# Reshaping an antibody's interface with a HicA toxin

An arginine on one of the target's helices stood out in this binding site, because both chains of the antibody closed around it. The target was a type II toxin-antitoxin system HicA family toxin, and the binder was an antibody Fv. All structures and binding outcomes here came from computation, and none was measured.

Target sequence: MPKLGPISLRVFIARMKKFGFAGPHQEGKHPYMVKETVTLTVPNPHDGEISQDLLIRLLRQAGITRAEWMNWEG

Starting design: VH: QVQLVQSGAEVKKPGSSVKVSCKASGYTFDSNFIHWVRQAPGQGLEWMGEIFPSKGLTDYNQRFKGRVTITADESTSTAYMELSSLRSEDTAVYYCARPTEKSDLGLAIWGQGTLVTVSS VL: DIVMTQTPLSLSVTPGQPASISCRSSQSLEDYIEDSGLHWYLQKPGQSPQLLIYEISNRASGVPDRFSGSGSGTDFTLKISRVEAEDVGVYYCMQSAGKTITFGQGTKLEIK

Folding the sequences together gives this model.
């Protein structure tokens, strides 16, 4: 069973889209993804990977539980 | 509709560098990763790396030991792959490729390929 | 890096007969969050690779339904229910579950 992170930005964006987020879009300094009224800034990962700590924060901002993230079913 | 068009074939000497371009049309250039994949004559496919154009964020296959540099120019919708310290085994067709909206992990759109020949 | 091993390395098939290509990963893709990051490509002679199957079993746009993909963990299969002359070329699997993307070594399909 996989651990929660670290993951690449590529994998993060791909999975966010499966949860219905559109983007990334860029109209300012930082790319963002959006679903309904929720907006999430695309992270700038260290060494190309999103750490477990950062991923936990991103999922909270996105309103996605750890269980939902780990067990996504299309 | 969506196309990736690459620069033309090049003949290079060992020790030099090559920079291959990949121009995107028919979609928003900075909306997803652009990947570089090469294929030596009679051989399989080898992933070299990727770039997220709007961030300039790259990731590389470590097998190239820092010889590869991938860049992007959003104003011209063009990605570049530069391979330095060329050796004869770098003779290959170099492809750029990208995913579509349906899957960010599968490479649905490929450039036509650029033959780079390294010979003395 | 995850090594992808394809078998067989070549196939010679009578038109109308089925074909099956295996791809095995050196570690389970279930170790990764995107455990369905397994894709199949066809490279026809003289052409760029084209995506056939993405995420194990989804046919890419325009791909005939005689192509199907399946598998999980370490073992993945591409099947062609009835081989046609236009299917000639080299088939590659690709994993994108790990940080470094890797391809299988290819399976050459010929018509006998």
């Amino acid at each position: 069973m996989p651990k929660l992170g670290p993951i690449s930005l590529r994998v993060f964006i791909a999975r966010m889209k499966k949860f219905g987020f559109a983007g990334p879009h860029q109209e300012g300094k930082h790319p963002y993804m959006v679903k309904e009224t929720v907006t999430l800034t695309v992270p700038n990962p260290h060494d190309g990977e999103i750490s477990q700590d950062l991923l936990i924060r991103l999922l909270r901002q996105a309103g996605i539980t750890r269980a939902e993230w780990m067990n996504w079913e299309g | 509709q969506v196309q990736l068009v690459q620069s033309g074939a090049e003949v290079k000497k060992p020790g030099s560098s090559v920079k291959v371009s990949c121009k995107a049309s028919g979609y928003t250039f900075d909306s997803n990763f652009i990947h570089w994949v090469r294929q030596a004559p009679g051989q399989g496919l080898e992933w070299m790396g990727e770039i997220f154009p709007s961030k300039g964020l790259t990731d590389y296959n470590q097998r190239f030991k820092g010889r590869v540099t991938i860049t992007a120019d959003e104003s011209t919708s063009t990605a570049y792959m530069e391979l330095s310290s060329l050796r004869s085994e770098d003779t290959a067709v170099y492809y750029c490729a990208r995913p579509t909206e349906k899957s960010d992990l599968g490479l649905a759109i490929w450039g036509q390929g650029t033959l780079v020949t390294v010979s003395s | 890096d995850i090594v992808m091993t394809q078998t067989p390395l070549s196939l010679s098939v009578t038109p109308g007969q089925p074909a099956s290509i295996s791809c095995r990963s050196s570690q389970s893709l279930e170790d990764y969050i995107e455990d369905s990051g397994l894709h199949w490509y066809l490279q026809k002679p003289g052409q760029s690779p084209q995506l056939l199957i993405y995420e194990i079993s989804n046919r890419a746009s325009g791909v005939p339904d005689r192509f199907s993909g399946s598998g999980s963990g370490t073992d993945f299969t591409l099947k062609i229910s009835r081989v046609e002359a236009e299917d000639v070329g080299v088939y590659y699997c690709m994993q994108s579950a790990g940080k470094t993307i890797t391809f299988g070594q290819g399976t050459k399909l010929e018509i006998k």

Residues were numbered sequentially along each chain, without an antibody numbering scheme. The arginine, target Arg10, formed a salt bridge with heavy Glu50 and lay against heavy Phe33 and light Ile101. Further along the helix, target Arg15, Lys17 and Lys18 paired with acidic binder residues. Each step below was made on the running best and compared with it.

## 1. Light lysine 99 to arginine

When light lysine 99 was changed to arginine, predicted binding went up. In CDR-L3, the lysine had hydrogen-bonded to target Arg10 and Asp47 and rested against Glu49. Arginine kept those contacts and added a salt bridge to Glu49, probably because its broad guanidinium group reached the carboxylate more easily. The change was carried forward.

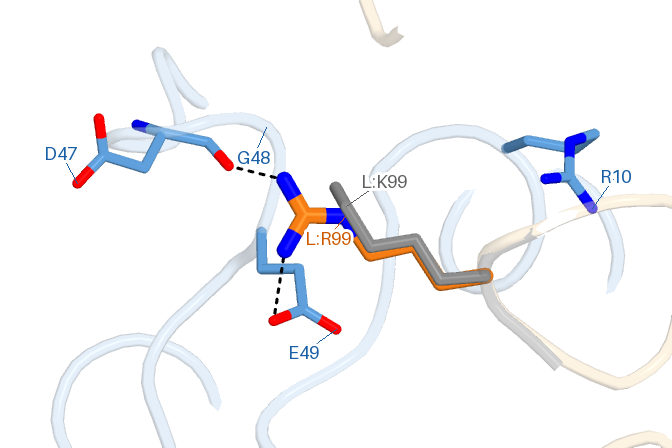
Light lysine 99 (gray) to arginine (orange), with target Arg10, Asp47 and Glu49 in blue. Here and below, any dashes link polar atoms that lie close in one sampled model; the text follows the consensus of the predictions, so the two can differ.

## 2. Light isoleucine 33 to aspartate

Summary for light isoleucine 33 to aspartate: a predicted setback. This CDR-L1 residue gained a salt bridge to target Arg15 but lost its backbone hydrogen bond there, along with its packing against Arg15, Trp69 and Met70. A charge pair apparently could not repay the lost nonpolar contact, and isoleucine stayed.

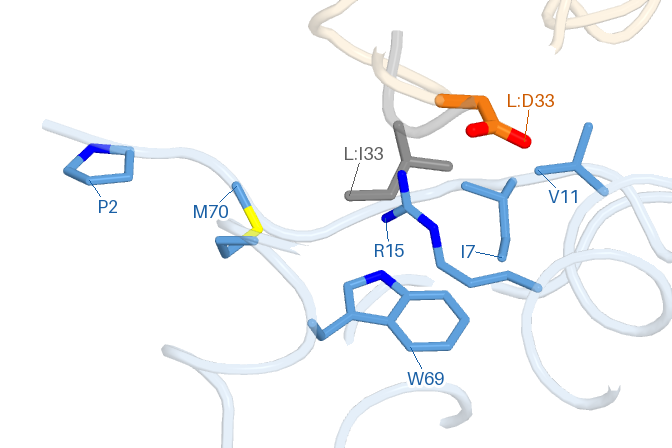
Light isoleucine 33 to aspartate, beside target Arg15, Trp69 and Met70.

## 3. Heavy leucine 57 to isoleucine

The short version for heavy leucine 57 to isoleucine: better predicted binding. The CDR-H2 side chain still touched target Leu9 and Asn44 and now reached Pro45. Moving the branch nearer the backbone seemed to fit this surface more closely. This variant became the running best.

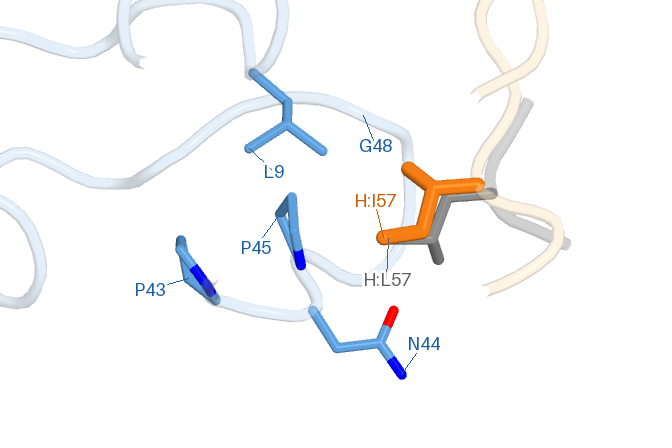
Heavy leucine 57 to isoleucine, near target Leu9, Asn44 and Pro45.

## 4. Heavy glutamate 101 to aspartate, light tyrosine 32 to aspartate

With heavy glutamate 101 and light tyrosine 32 both changed to aspartate, predicted binding fell sharply. The glutamate had made no consistent target contact, and the tyrosine had only grazed target Pro2. The variant could not be placed reliably, so contacts did not explain the loss. Neither change was kept.

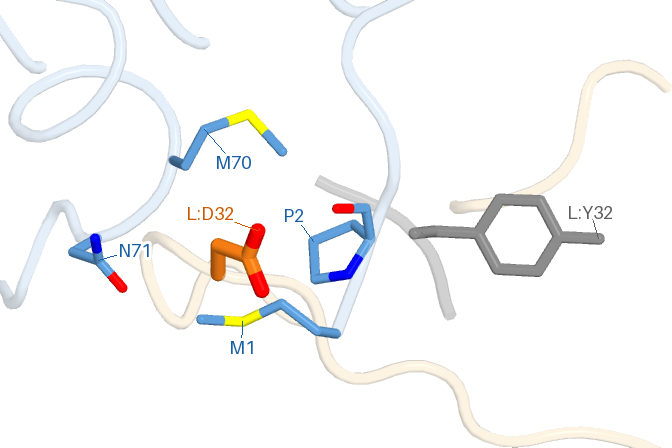
Light tyrosine 32 to aspartate, overlaid on the earlier pose near target Met1, Pro2 and Met70.

## 5. Heavy aspartate 104 to phenylalanine, light isoleucine 33 to valine

Heavy aspartate 104 to phenylalanine with light isoleucine 33 to valine was predicted to be neutral. In CDR-H3, phenylalanine gave up a salt bridge to target Lys17 and added packing against Ile13. Valine touched target Val11 but let go of Arg15, Trp69 and Met70. A gain may have offset a loss, and the running best stood.

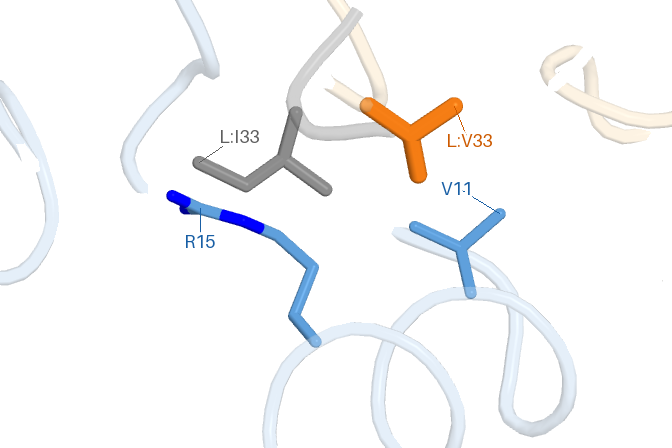
Light isoleucine 33 to valine near target Val11 and Arg15, with the old binder overlaid on the new pose.

## 6. Heavy leucine 105 to phenylalanine

The short version for heavy leucine 105 to phenylalanine: much worse predicted binding. The ring kept leucine's contacts with target Arg10 and Ala14 and added Val11, but heavy Phe33 and Phe52 both lost target Leu9. Extra bulk at this central CDR-H3 position may have disturbed the surrounding fit. Leucine stayed.

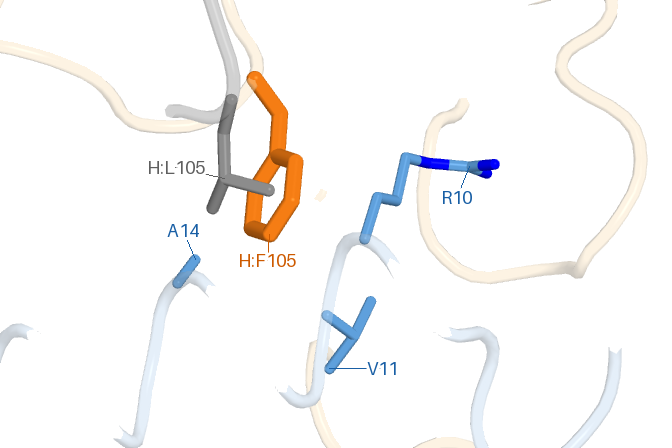
Heavy leucine 105 to phenylalanine, against target Arg10, Val11 and Ala14.

## 7. Heavy phenylalanine 52 to histidine, heavy aspartate 104 to glycine

When heavy phenylalanine 52 became histidine and heavy aspartate 104 became glycine, predicted binding went down. The phenylalanine had covered target Leu9, Ile13, Pro24 and Pro31, whereas the more polar histidine found no lasting partner. Glycine lost the salt bridge to target Lys17, and the antibody adopted another pose. Either change could have been responsible, and both were dropped.

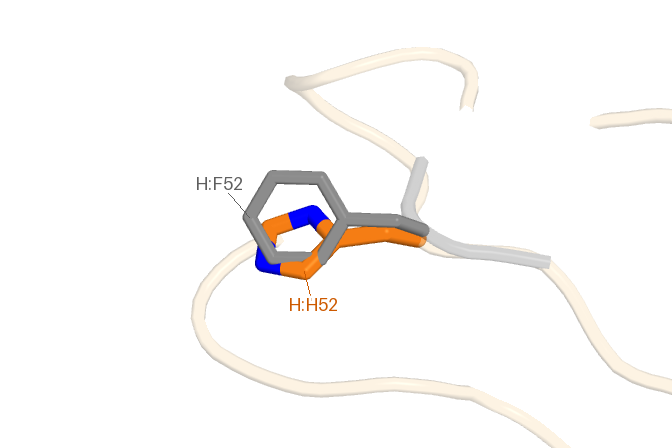
Heavy phenylalanine 52 to histidine, with the old binder overlaid on the new pose.

## 8. Heavy serine 54 to aspartate, light isoleucine 33 to tyrosine

Summary for heavy serine 54 to aspartate with light isoleucine 33 to tyrosine: a large predicted setback. Aspartate pressed against target Gln26 and Pro31, which serine had only brushed. Tyrosine kept isoleucine's partners and added target Leu4, Gly5 and Ile7. These richer contacts did not explain the decline, and the pair was set aside.

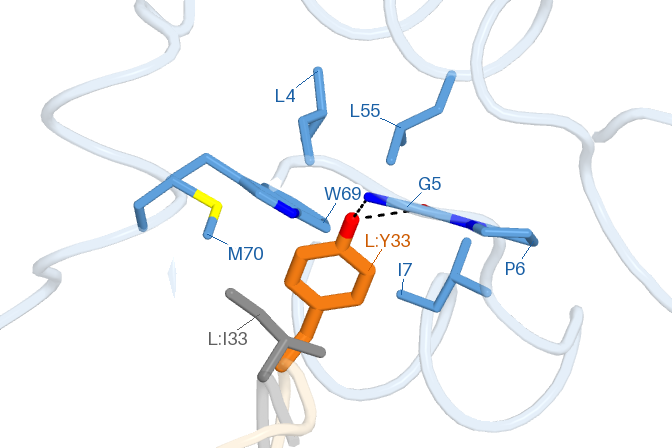
Light isoleucine 33 to tyrosine, among target Leu4, Gly5, Ile7, Trp69 and Met70.

## 9. Heavy isoleucine 57 to tyrosine

In short, heavy isoleucine 57 to tyrosine left predicted binding about the same. Tyrosine retained target Leu9 and Pro45, lost Asn44, and hydrogen-bonded to the backbone of Gly48. The position seemed to have room for a ring without rewarding it, so isoleucine remained.

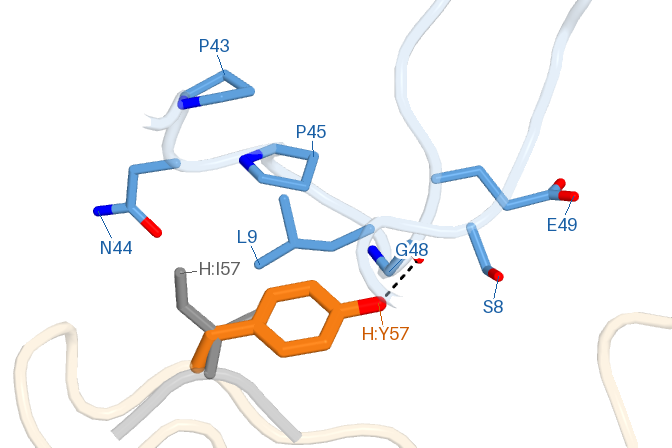
Heavy isoleucine 57 to tyrosine, near target Leu9, Asn44, Pro45 and Gly48.

## 10. Heavy aspartate 30 to serine, heavy aspartate 104 to phenylalanine

With heavy aspartate 30 changed to serine and heavy aspartate 104 to phenylalanine, predicted binding rose. Serine brushed target Gln26 where aspartate had lacked a steady partner, and neighbouring heavy Ser31 gained contact with target Pro24. Phenylalanine lay across target Ile13, Ala14 and Lys17, whose nonpolar atoms plausibly compensated for the lost salt bridge. Neither change was tested alone, and both were carried forward.

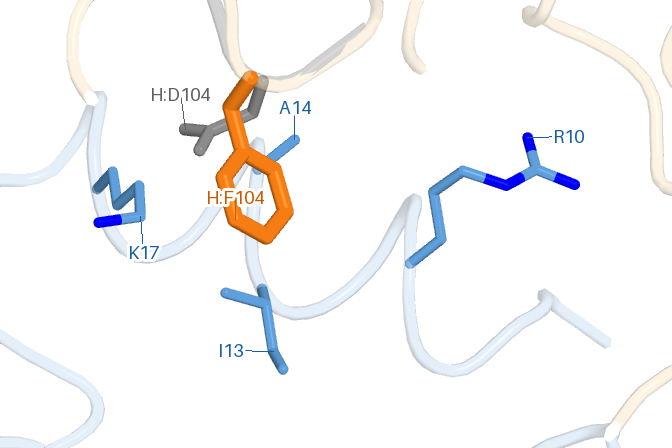
Heavy aspartate 104 to phenylalanine, beside target Ile13, Ala14 and Lys17.

## 11. Heavy serine 31 to asparagine, light aspartate 31 to serine

Heavy serine 31 to asparagine with light aspartate 31 to serine amounted to a predicted setback. Asparagine still touched target Pro24 but lost the hydrogen bond to its backbone. Light position 31 lost a faint contact with target Pro2, and light Ile33 left target Trp69 and Met70, suggesting a disturbed CDR-L1. The running best was unchanged.

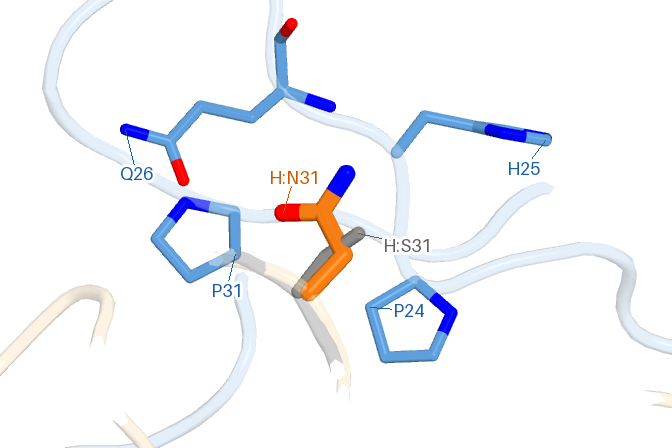
Heavy serine 31 to asparagine, near target Pro24, His25 and Gln26.

## 12. Light glutamate 30 to methionine, light serine 96 to arginine

The short version for light glutamate 30 to methionine with light serine 96 to arginine: far weaker predicted binding. The glutamate had been peripheral, while the serine had made a backbone hydrogen bond to target Arg10. A new arginine there might have crowded and repelled Arg10, but no dependable pose emerged to support that idea. Both changes were discarded.

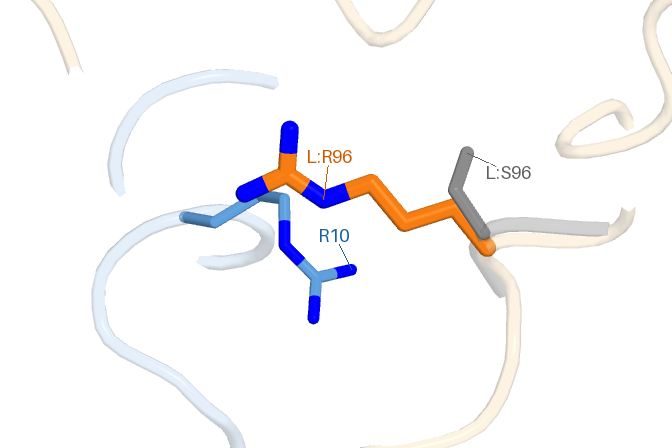
Light serine 96 to arginine, overlaid on the earlier pose beside target Arg10.

## 13. Light isoleucine 33 to phenylalanine, light glutamate 34 to aspartate

When light isoleucine 33 became phenylalanine and light glutamate 34 became aspartate, predicted binding dropped. Phenylalanine only skimmed target Arg15, losing Pro2, Trp69 and Met70. Aspartate lost glutamate's salt bridges to target Arg15 and Lys18, perhaps because it carried the same charge on a shorter arm. Neither was retained.

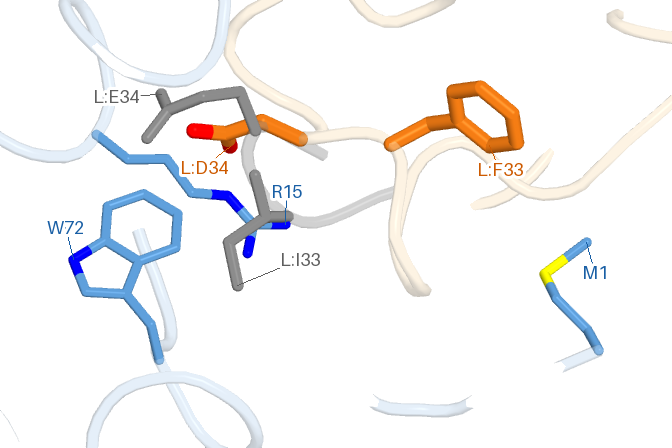
Light isoleucine 33 to phenylalanine and glutamate 34 to aspartate near target Arg15 and Trp72, with the old binder overlaid on the new pose.

## 14. Light glutamate 30 to isoleucine

Summary for light glutamate 30 to isoleucine: a predicted setback. Both side chains scarcely reached the target's N-terminus, but light Ile33 lost its hydrogen bond to target Arg15 and its packing against Trp69 and Met70. Glutamate may have helped position the loop, and it stayed.

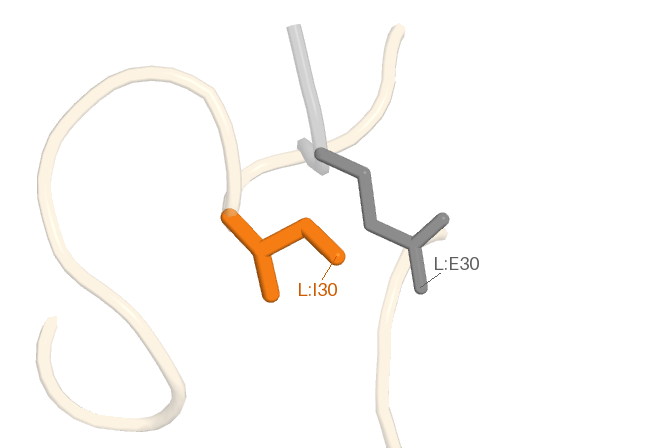
Light glutamate 30 to isoleucine, with no target residue near enough to show.

## 15. Heavy phenylalanine 104 to tyrosine, light glutamate 55 to isoleucine

In brief, heavy phenylalanine 104 to tyrosine with light glutamate 55 to isoleucine gave much worse predicted binding. The pose shifted, and tyrosine held none of phenylalanine's contacts with the target helix. In CDR-L2, uncharged isoleucine could not replace the salt bridge to target Lys18. The effects could not be separated, and the running best stood.

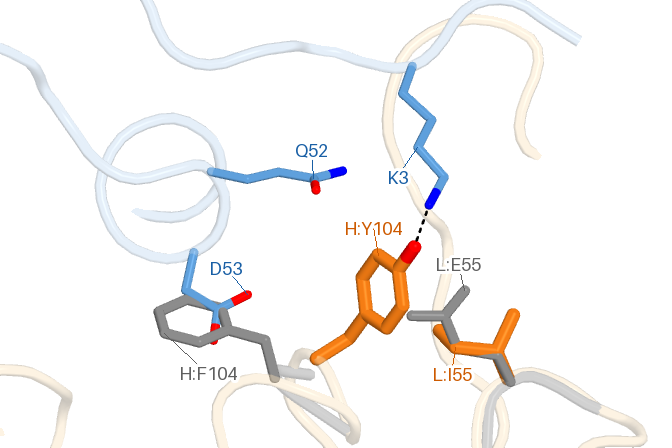
Heavy phenylalanine 104 to tyrosine and light glutamate 55 to isoleucine near target Lys3, Gln52 and Asp53, with the old binder overlaid on the new pose.

## 16. Heavy serine 31 to asparagine, heavy phenylalanine 104 to glycine

With heavy serine 31 changed to asparagine and heavy phenylalanine 104 to glycine, predicted binding fell steeply. The antibody sat differently, with asparagine away from target Pro24 and glycine merely grazing target Asp53. Losing both a hydrogen bond and the ring's packing probably undermined the earlier pose. Neither change was kept.

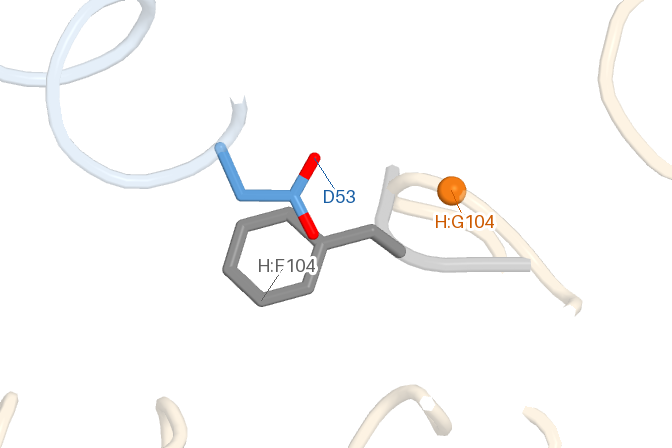
Heavy phenylalanine 104 to glycine near target Asp53, with the old binder overlaid on the new pose.

## What the predictions favored

The best design combined light lysine 99 to arginine with heavy leucine 57 to isoleucine, aspartate 30 to serine and aspartate 104 to phenylalanine. Its interface was confidently modelled, and it was predicted to bind far better than the start.

Final design: VH: QVQLVQSGAEVKKPGSSVKVSCKASGYTFSSNFIHWVRQAPGQGLEWMGEIFPSKGITDYNQRFKGRVTITADESTSTAYMELSSLRSEDTAVYYCARPTEKSFLGLAIWGQGTLVTVSS VL: DIVMTQTPLSLSVTPGQPASISCRSSQSLEDYIEDSGLHWYLQKPGQSPQLLIYEISNRASGVPDRFSGSGSGTDFTLKISRVEAEDVGVYYCMQSAGRTITFGQGTKLEIK

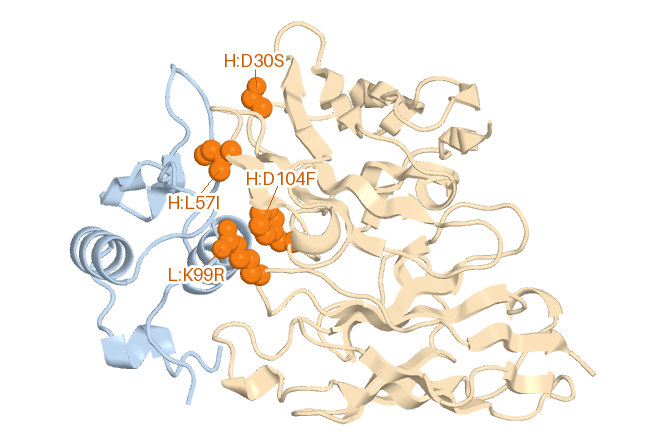
The final complex, with the target pale blue, the binder pale orange and the changed side chains as orange spheres.

The predictions favored enclosing target Arg10 with acidic heavy Glu50, nonpolar heavy Phe33, heavy Leu105 and light Ile101, and backbone hydrogen bonds from CDR-L3. Complementary charges flanked this core: light Glu34 and Glu55 faced the target's Arg15 and Lys18 patch, heavy Glu101 met target Lys17, and light Arg99 met target Glu49.

Elsewhere they favored well-fitted nonpolar side chains, namely isoleucine at light 33 and heavy 57 and phenylalanine at heavy 52 and 104, with small polar serines at heavy 30 and 31. They disfavored extra bulk at heavy 105, an acid at light 33 and isoleucine at light 30. Paired changes also cautioned, less conclusively, against aromatic rings at light 33, arginine at light 96 and glycine at heavy 104.